# Side-chain swaps in a minibinder against holo-[acyl-carrier-protein] synthase

The starting design is a 63-residue minibinder with two helices, and the model cannot say with confidence how it sits on its target, holo-[acyl-carrier-protein] synthase. Every structure and binding outcome here comes from computation, and nothing has been measured.

Target sequence: MKIVAHGIDLVELGRIAEVLERHGERFLDRVFTQREQADAAGVKRRVEKLAGRFAAKEAVLKLIGTGWRGKIAWTDIEVVNGEMGEPVVNVSGEVKRIADEMGVEQMTLSITHTAELAMASVVALRGVE

Starting design: MTEEEFIKEIKEEGMELVDRLLASVAAAGLADPDELARLKRKHRTAFDFLAAAVEKKVDKILQ

The predicted pose of the binder on its target:
Amino acid sequence: MKIVAHGIDLVELGRIAEVLERHGERFLDRVFTQREQADAAGVKRRVEKLAGRFAAKEAVLKLIGTGWRGKIAWTDIEVVNGEMGEPVVNVSGEVKRIADEMGVEQMTLSITHTAELAMASVVALRGVE
Amino acid sequence: MTEEEFIKEIKEEGMELVDRLLASVAAAGLADPDELARLKRKHRTAFDFLAAAVEKKVDKILQ
Repeated sequence: MKIVAHGIDLVELGRIAEVLERHGERFLDRVFTQREQADAAGVKRRVEKLAGRFAAKEAVLKLIGTGWRGKIAWTDIEVVNGEMGEPVVNVSGEVKRIADEMGVEQMTLSITHTAELAMASVVALRGVE
Repeated sequence: MTEEEFIKEIKEEGMELVDRLLASVAAAGLADPDELARLKRKHRTAFDFLAAAVEKKVDKILQ
């Protein structure tokens, strides 16, 4: 395996809290899959989890180099819990098409936060031929 | 580029983002110098944890 790209992003928890307060389910449904919404239980933990997932989606967009464009949907990037509770990113749709063109075979996701800020890093890897 | 070079770039990029966030907070008058220093240490510590997690995952995949 070889590293071919990476992305990192930061999201303020306060901004996510503000958007959630103003727009509620419209924000959630536009940006997060039903699974991601279900995983974000509790009001305070919900904002932290949502901010981390949002930062992860932004990190993937930086990784593929396109930003939010064209046919890309927020839900093309989904963060789920792995068997050990670790965050795992899955891509689909237009995001997967672009990642496949880059030769990406695997993405690794890491998330951390403070009370104020969520941080996410995604590293893309390809096989060696 | 080597794994070490990628991890170094991730660490540098992350700290630049933290510094930009804190500069925005300072420009908006939202925190005094002591609070800004506290936030920088707090966010740097959290980012160091993130960077270590990234390195561990990448190392495992590349072995």

Each design makes one or two swaps in the current lead, the best design so far, which at the outset is the starting design. Swaps always refer to the binder, and target residues are identified as such.

1. F49L and K57T both fall in helix 2, trading an aromatic ring for a smaller aliphatic group and a long, charged side chain for a short, polar one. With the starting design unplaced, neither old residue has known partners on the target. Predicted affinity is lower. The variant has no reliable placement either, so contacts cannot explain the drop.

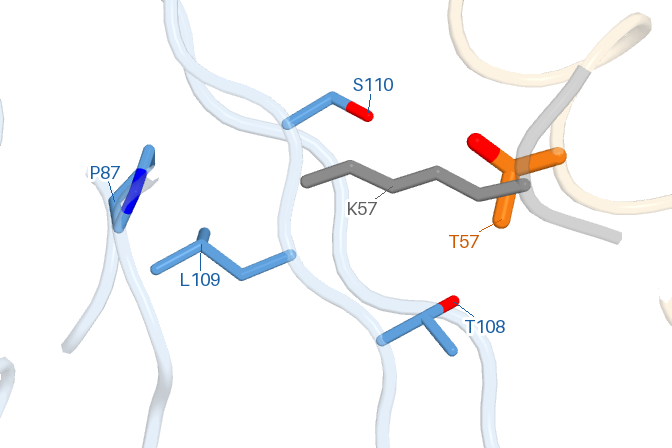
The K57T swap is shown with the old side chain in gray, the new one in orange, and target residues P87, T108, L109 and S110 in blue. The close-ups each come from a single predicted structure, whose polar contacts are dashed; only those that persist from model to model count as bonds in the text.

2. I10N puts a polar amide in place of a hydrophobic side chain in helix 1, while L50F adds a ring to helix 2. By the model, this design is less likely to bind, and its position remains uncertain. Asparagine suits helices poorly, which may contribute, but the two swaps cannot be judged separately.

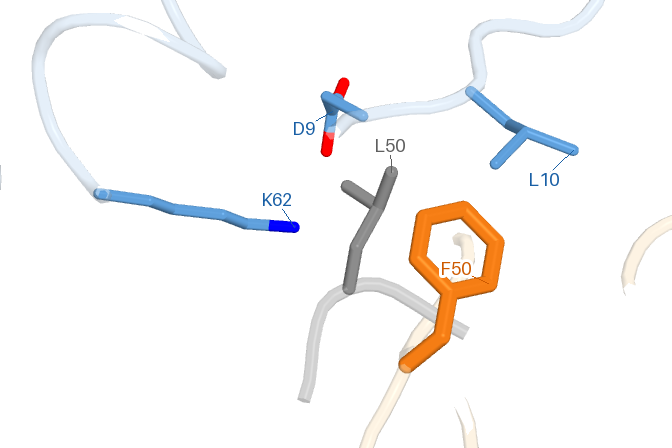
The L50F swap appears with target residues D9, L10 and K62.

3. I61D replaces a hydrophobic residue near the end of helix 2 with a short, acidic one. The result is lower predicted affinity. There are no dependable contacts to examine, though the loss of nonpolar surface is a plausible cause.

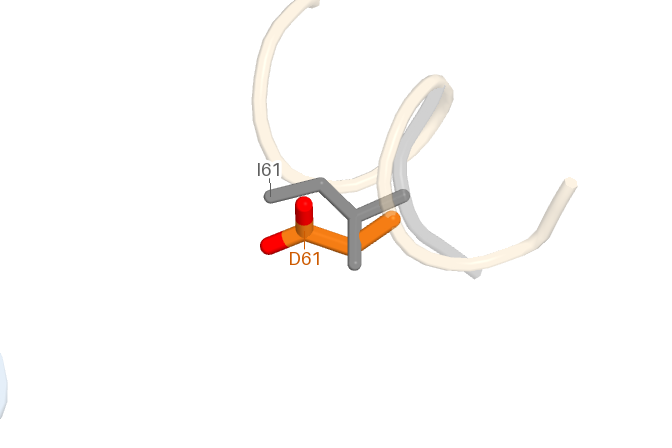
The I61D swap is shown with no target residue near enough to draw.

4. G14I gives a flexible position in helix 1 a branched side chain, and L62E puts a negative charge near the binder's C-terminus. The model rates the pair less likely to bind than the current lead. It settles on no binding arrangement, which leaves the cause open.

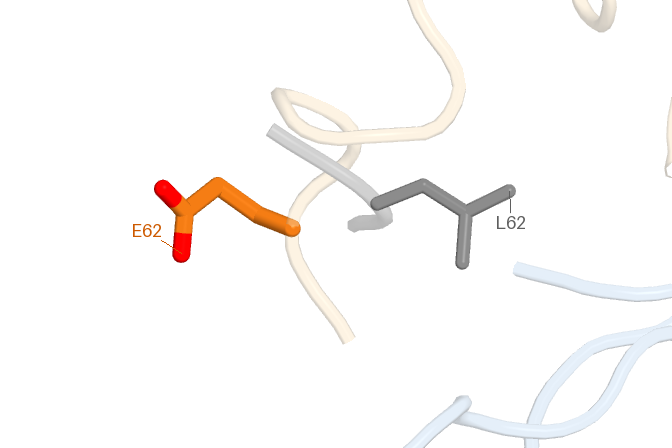
In this view of L62E, no target residue lies within drawing range.

5. A46H exchanges a methyl group in helix 2 for an imidazole ring. Predicted affinity falls. The placement is still unresolved, so it is only an inference that this position prefers something small and helix-forming.

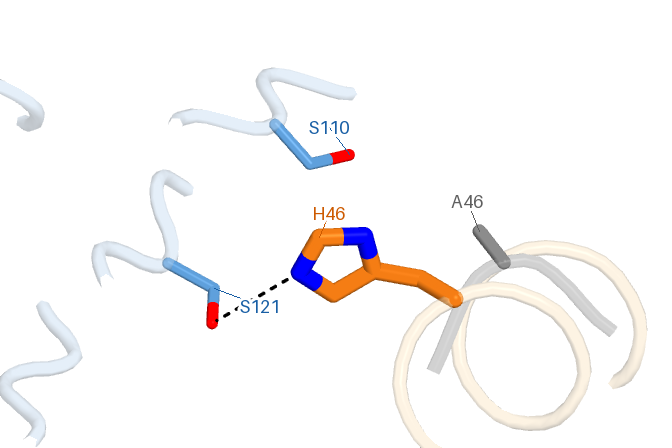
Target residues S110 and S121 are drawn with the A46H swap.

6. I10S in helix 1 and V54H in helix 2 each replace a branched hydrophobic residue with a more polar one. This design is less likely to bind, by the model, and has no trustworthy pose. Both polar replacements for I10 have now fared poorly, hinting at a need for nonpolar bulk, but each comes with a second swap.

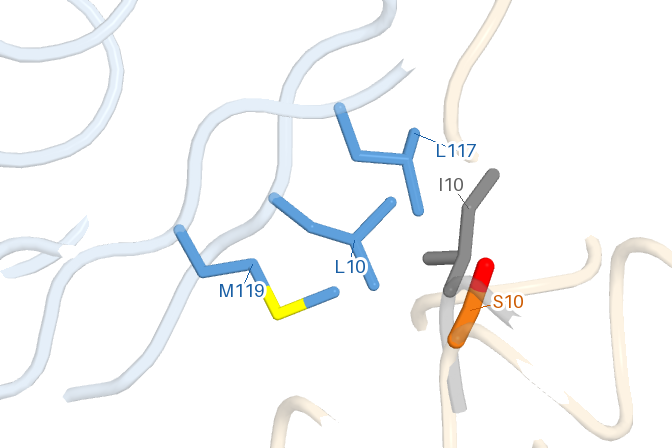
The I10S swap is seen with target residues L10, L117 and M119.

7. E9P introduces proline into helix 1, and R38N removes a positive charge from helix 2. Together they lower the predicted affinity. No firm interface emerges to explain this, although proline lacks the backbone hydrogen that a helix uses for bonding and could distort the fold.

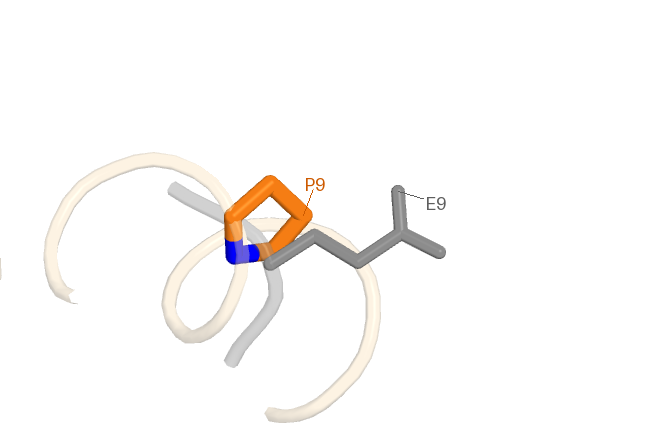
The E9P swap is pictured without target residues, as none is close enough.

8. F6G removes a large aromatic side chain from the early part of helix 1. The model finds the variant less likely to bind and cannot place it securely. Glycine offers almost no packing surface and loosens helices, and either effect could be responsible.

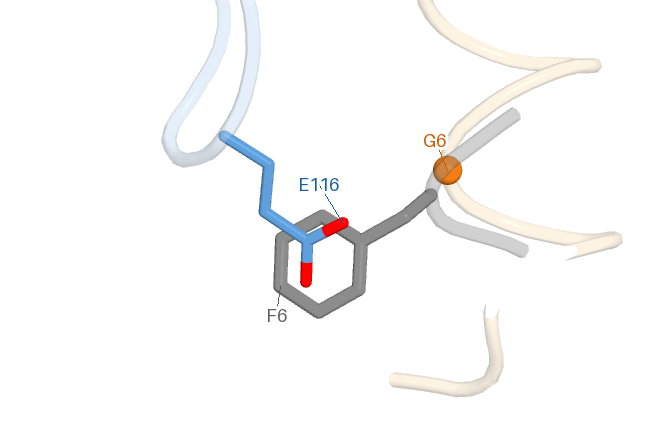
Target residue E116 accompanies this view of F6G.

9. L50Y and K57Y place two tyrosines two turns apart on the same face of helix 2. Predicted affinity is lower, and without a settled pose the contacts supply no reason. The starting design is still the current lead.

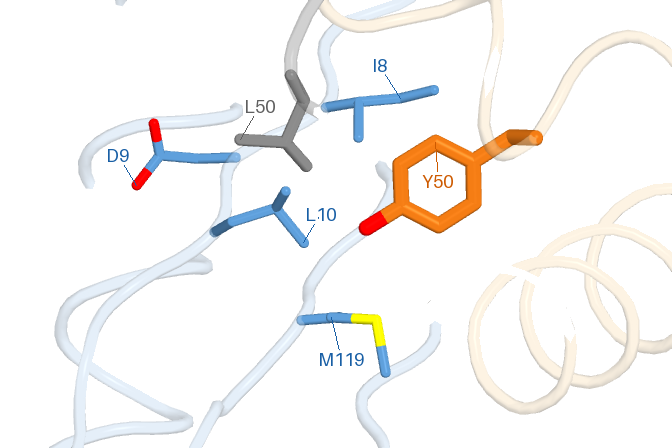
The L50Y swap is drawn with target residues I8, D9, L10 and M119.

10. F6L in helix 1 and F47L in helix 2 turn two phenylalanines, neither with established contacts, into leucines. By the model, this design is far more likely to bind, and it becomes the current lead with both swaps carried forward. The binder now takes a definite position against the target's strands. Its L6 nestles against target I3, H6 and V123, while its L47 meets target M119. Leucine keeps the hydrophobic character and may fit where a broad, rigid ring does not. That reading agrees with the lower predicted affinity for glycine at position 6, but neither swap can be credited alone.

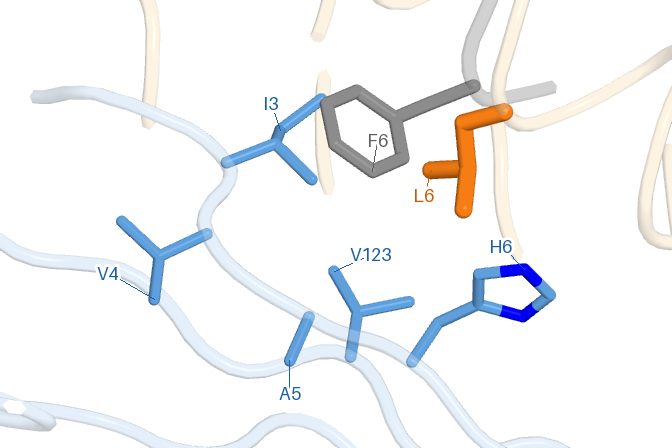
The F6L swap is shown with target residues I3, V4, A5, H6 and V123.

11. L17Q changes a helix 1 leucine that rests against target D9 and L10. Predicted affinity is far lower, and the model can no longer place the binder reliably. Glutamine is similar in size but has a polar tip, so the likely loss is hydrophobic packing against target L10.

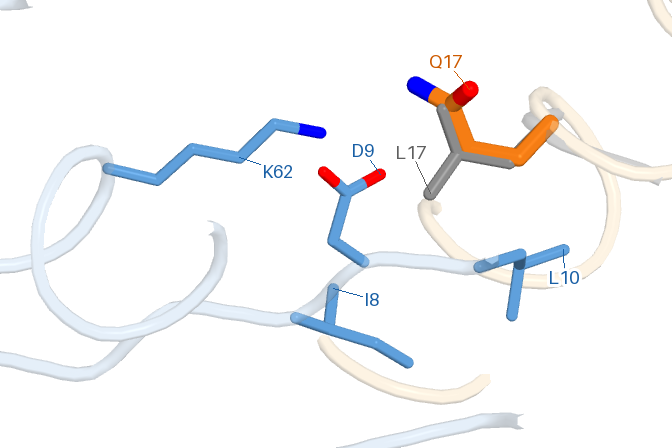
The L17Q swap appears alongside target residues I8, D9, L10 and K62.

12. L6I and K42Y alter one residue in each helix. In the current lead, L6 contacts target I3, H6 and V123, while K42 leans on target T114 and forms a salt bridge with target E116. The model judges this design much less likely to bind, and the defined pose disappears. Tyrosine cannot keep the salt bridge, and isoleucine branches closer to the backbone than leucine, which may spoil the fit. Either could account for the result.

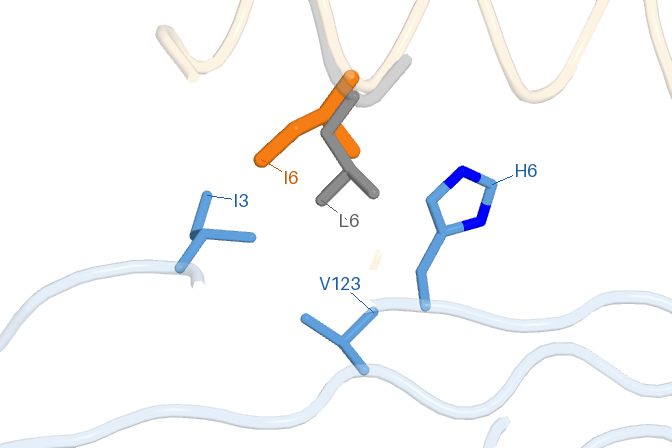
Target residues I3, H6 and V123 are shown with the L6I swap.

13. T2L changes a residue in the binder's N-terminal loop that only grazes target I3, and G14R changes a helix 1 glycine in faint contact with target I8 and L10. Predicted affinity drops steeply, and the placement becomes uncertain. Position 14 may lie too close to the target to hold a large side chain. The earlier G14I design fits that idea, but neither design isolates the position.

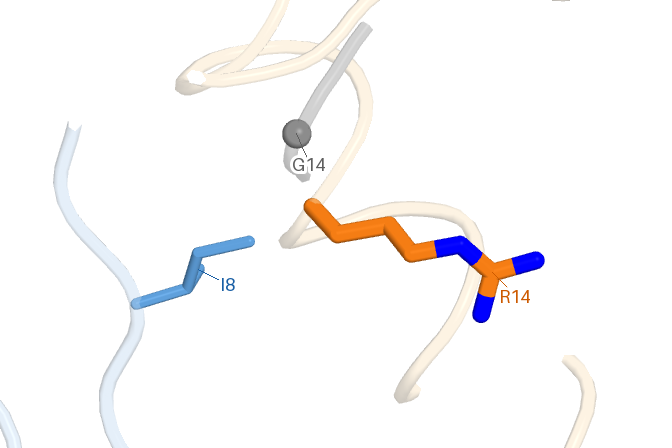
The G14R swap is pictured with target residue I8.

14. V54N replaces a helix 2 valine that lightly brushes target S110, S121 and V123. The variant is far less likely to bind, by the model, and has no dependable pose. Such slight contacts hardly explain so large an effect. Asparagine may weaken the helix, or it may bring an amide into a sheltered spot without suitable hydrogen-bond partners.

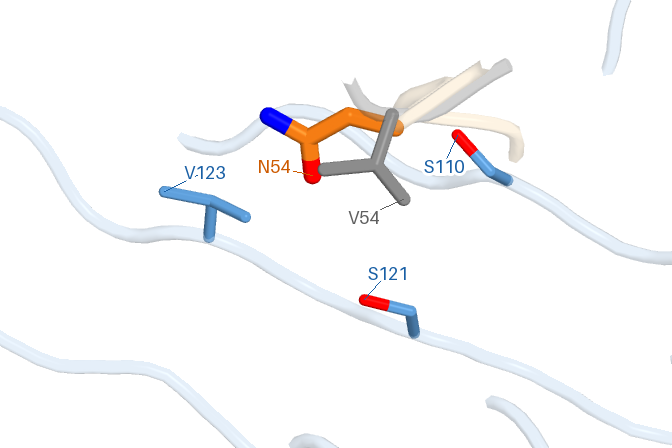
The V54N swap is seen with target residues S110, S121 and V123.

15. L6P replaces the helix 1 leucine lying against target I3, H6 and V123, and I61K replaces the helix 2 isoleucine lying against target M1, Q106 and L125. Predicted affinity is much lower, with no clear binding arrangement left. Proline probably disturbs the helix, while lysine brings charge to a largely nonpolar patch. The latter would echo I61D, although the share of each swap is unknown.

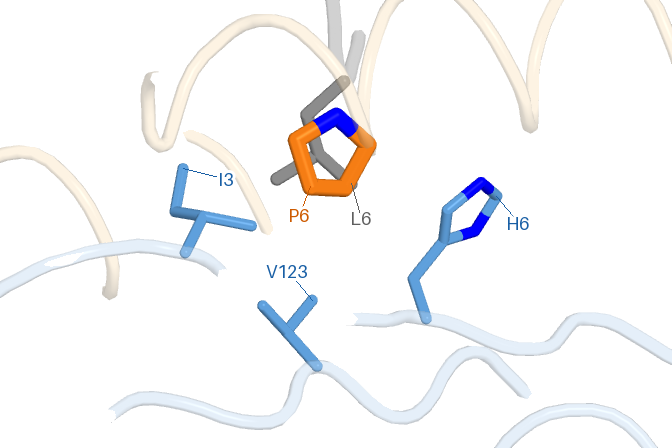
This view of L6P includes target residues I3, H6 and V123.

16. E3K reverses the charge of a residue at the start of helix 1 that makes only glancing contact with target I3. Predicted affinity is far higher, so the swap is kept and this design becomes the current lead. The new lysine also just skims target I3, and elsewhere the binder's L47 loses its packing against target M119. The contacts therefore do not explain the gain. One possibility is a longer-range electrostatic effect, since the swap reduces the negative charge of a run of three glutamates.

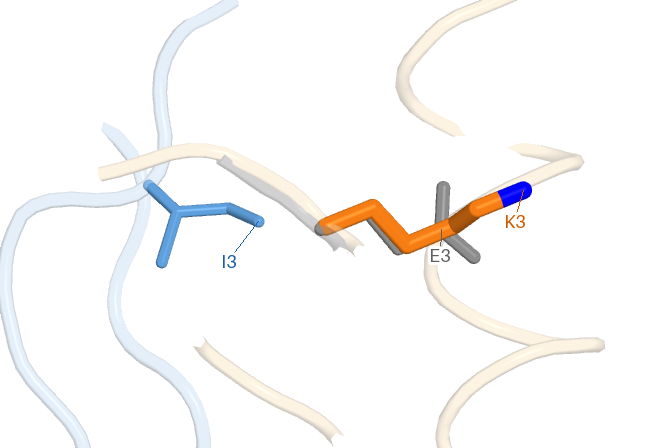
The E3K swap is drawn with target residue I3.

17. V18F and V54H enlarge two valines. V18 in helix 1 is in marginal contact with target L10, as V54 in helix 2 is with target S110, S121 and V123. By the model, the design is far less likely to bind. Yet F18 now reaches target L117, and H54 packs along target T108 to S110 and S121 to V123, with hydrogen bonds to the side chains and backbones of T108 and S121. Meanwhile, the binder's H43 loses its hydrogen bond to target T114 and its packing against target T114 and E116. The larger side chains may shift the binder off that loop, so that the new contacts cost more than they supply.

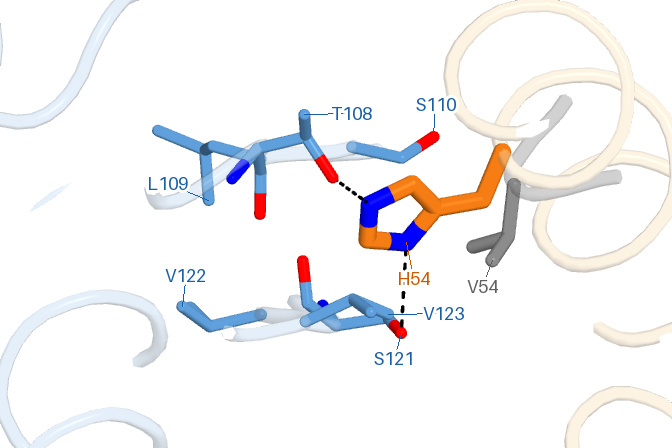
The V54H swap is shown with target residues T108, L109, S110, S121, V122 and V123.

18. E9K reverses the charge of a helix 1 glutamate that hydrogen-bonds to target H6. L50A shortens a helix 2 leucine seated against target S110, I111, T112, M119 and S121. Predicted affinity is far lower, and the current lead stands. K9 still touches target H6 but makes no hydrogen bond, and A50 keeps only target T112. Elsewhere, binder M1 loses its packing with target H6, binder K42 its packing with target T114, and binder H43 its hydrogen bond to target T114. The pair appears to loosen the interface well beyond the swapped positions.

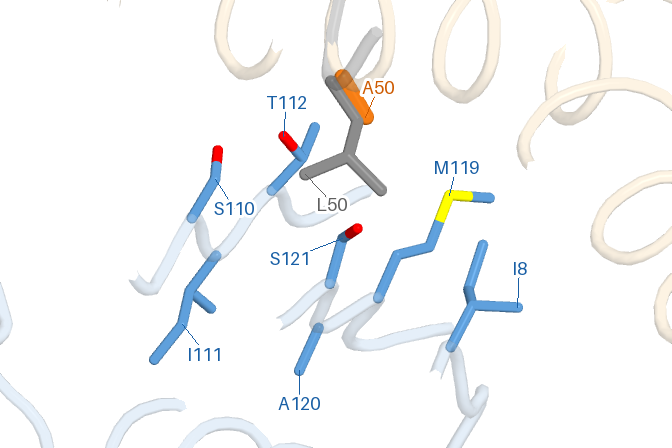
The L50A swap appears with target residues I8, S110, I111, T112, M119, A120 and S121.

The best design overall is design 16, which carries E3K, F6L and F47L. Its predicted affinity is far higher than that of the starting design, and its interface is modelled with confidence.

Final design: MTKEELIKEIKEEGMELVDRLLASVAAAGLADPDELARLKRKHRTALDFLAAAVEKKVDKILQ

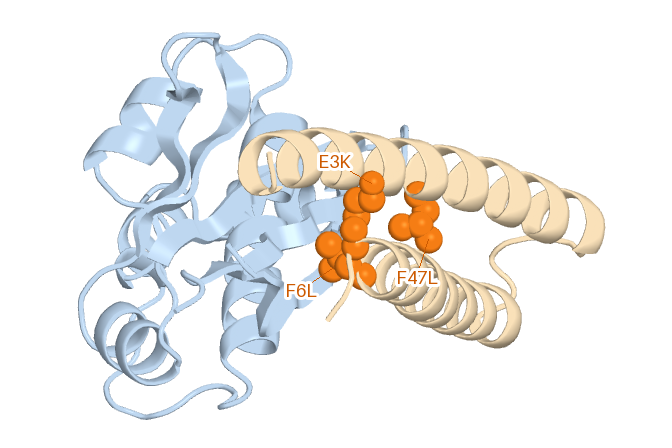
The final complex shows the target in pale blue and the binder in pale orange, with side chains that differ from the start as orange spheres.

The predictions favor a binder that lays nonpolar side chains from both helices across the target's strands. On helix 1, L6 covers target I3, H6 and V123, L17 covers target I8 to L10, and L21 meets target E12 and L117. On helix 2, A46 and L50 share target M119, with L50 also spanning target S110 to T112 and S121. Binder V58, I61 and L62 together cover target M1, I3, Q106, V123 and L125.

Polar contacts frame this modelled core. Binder E9 hydrogen-bonds to target H6, the backbone of binder M1 pairs with that of target I3, and binder K57 bonds to the backbone of target L109. At the target's loop, binder K42 supplies a positive charge for E116, and binder H43 a hydrogen bond for T114.

The model prefers leucines at binder positions 6 and 47, tested as a pair, and lysine at position 3, for reasons the contacts leave unclear. Single swaps count against glycine at 6, glutamine at 17, histidine at 46, asparagine at 54 and aspartate at 61. Paired swaps argue, less firmly, against proline in helix 1, bulk at 14, 18 or 54, and either an aromatic ring or alanine at 50. Overall, the predictions favor medium-sized aliphatic side chains at the main packing positions, small residues at 14 and 46, and an undisturbed polar hold on target T114 and E116.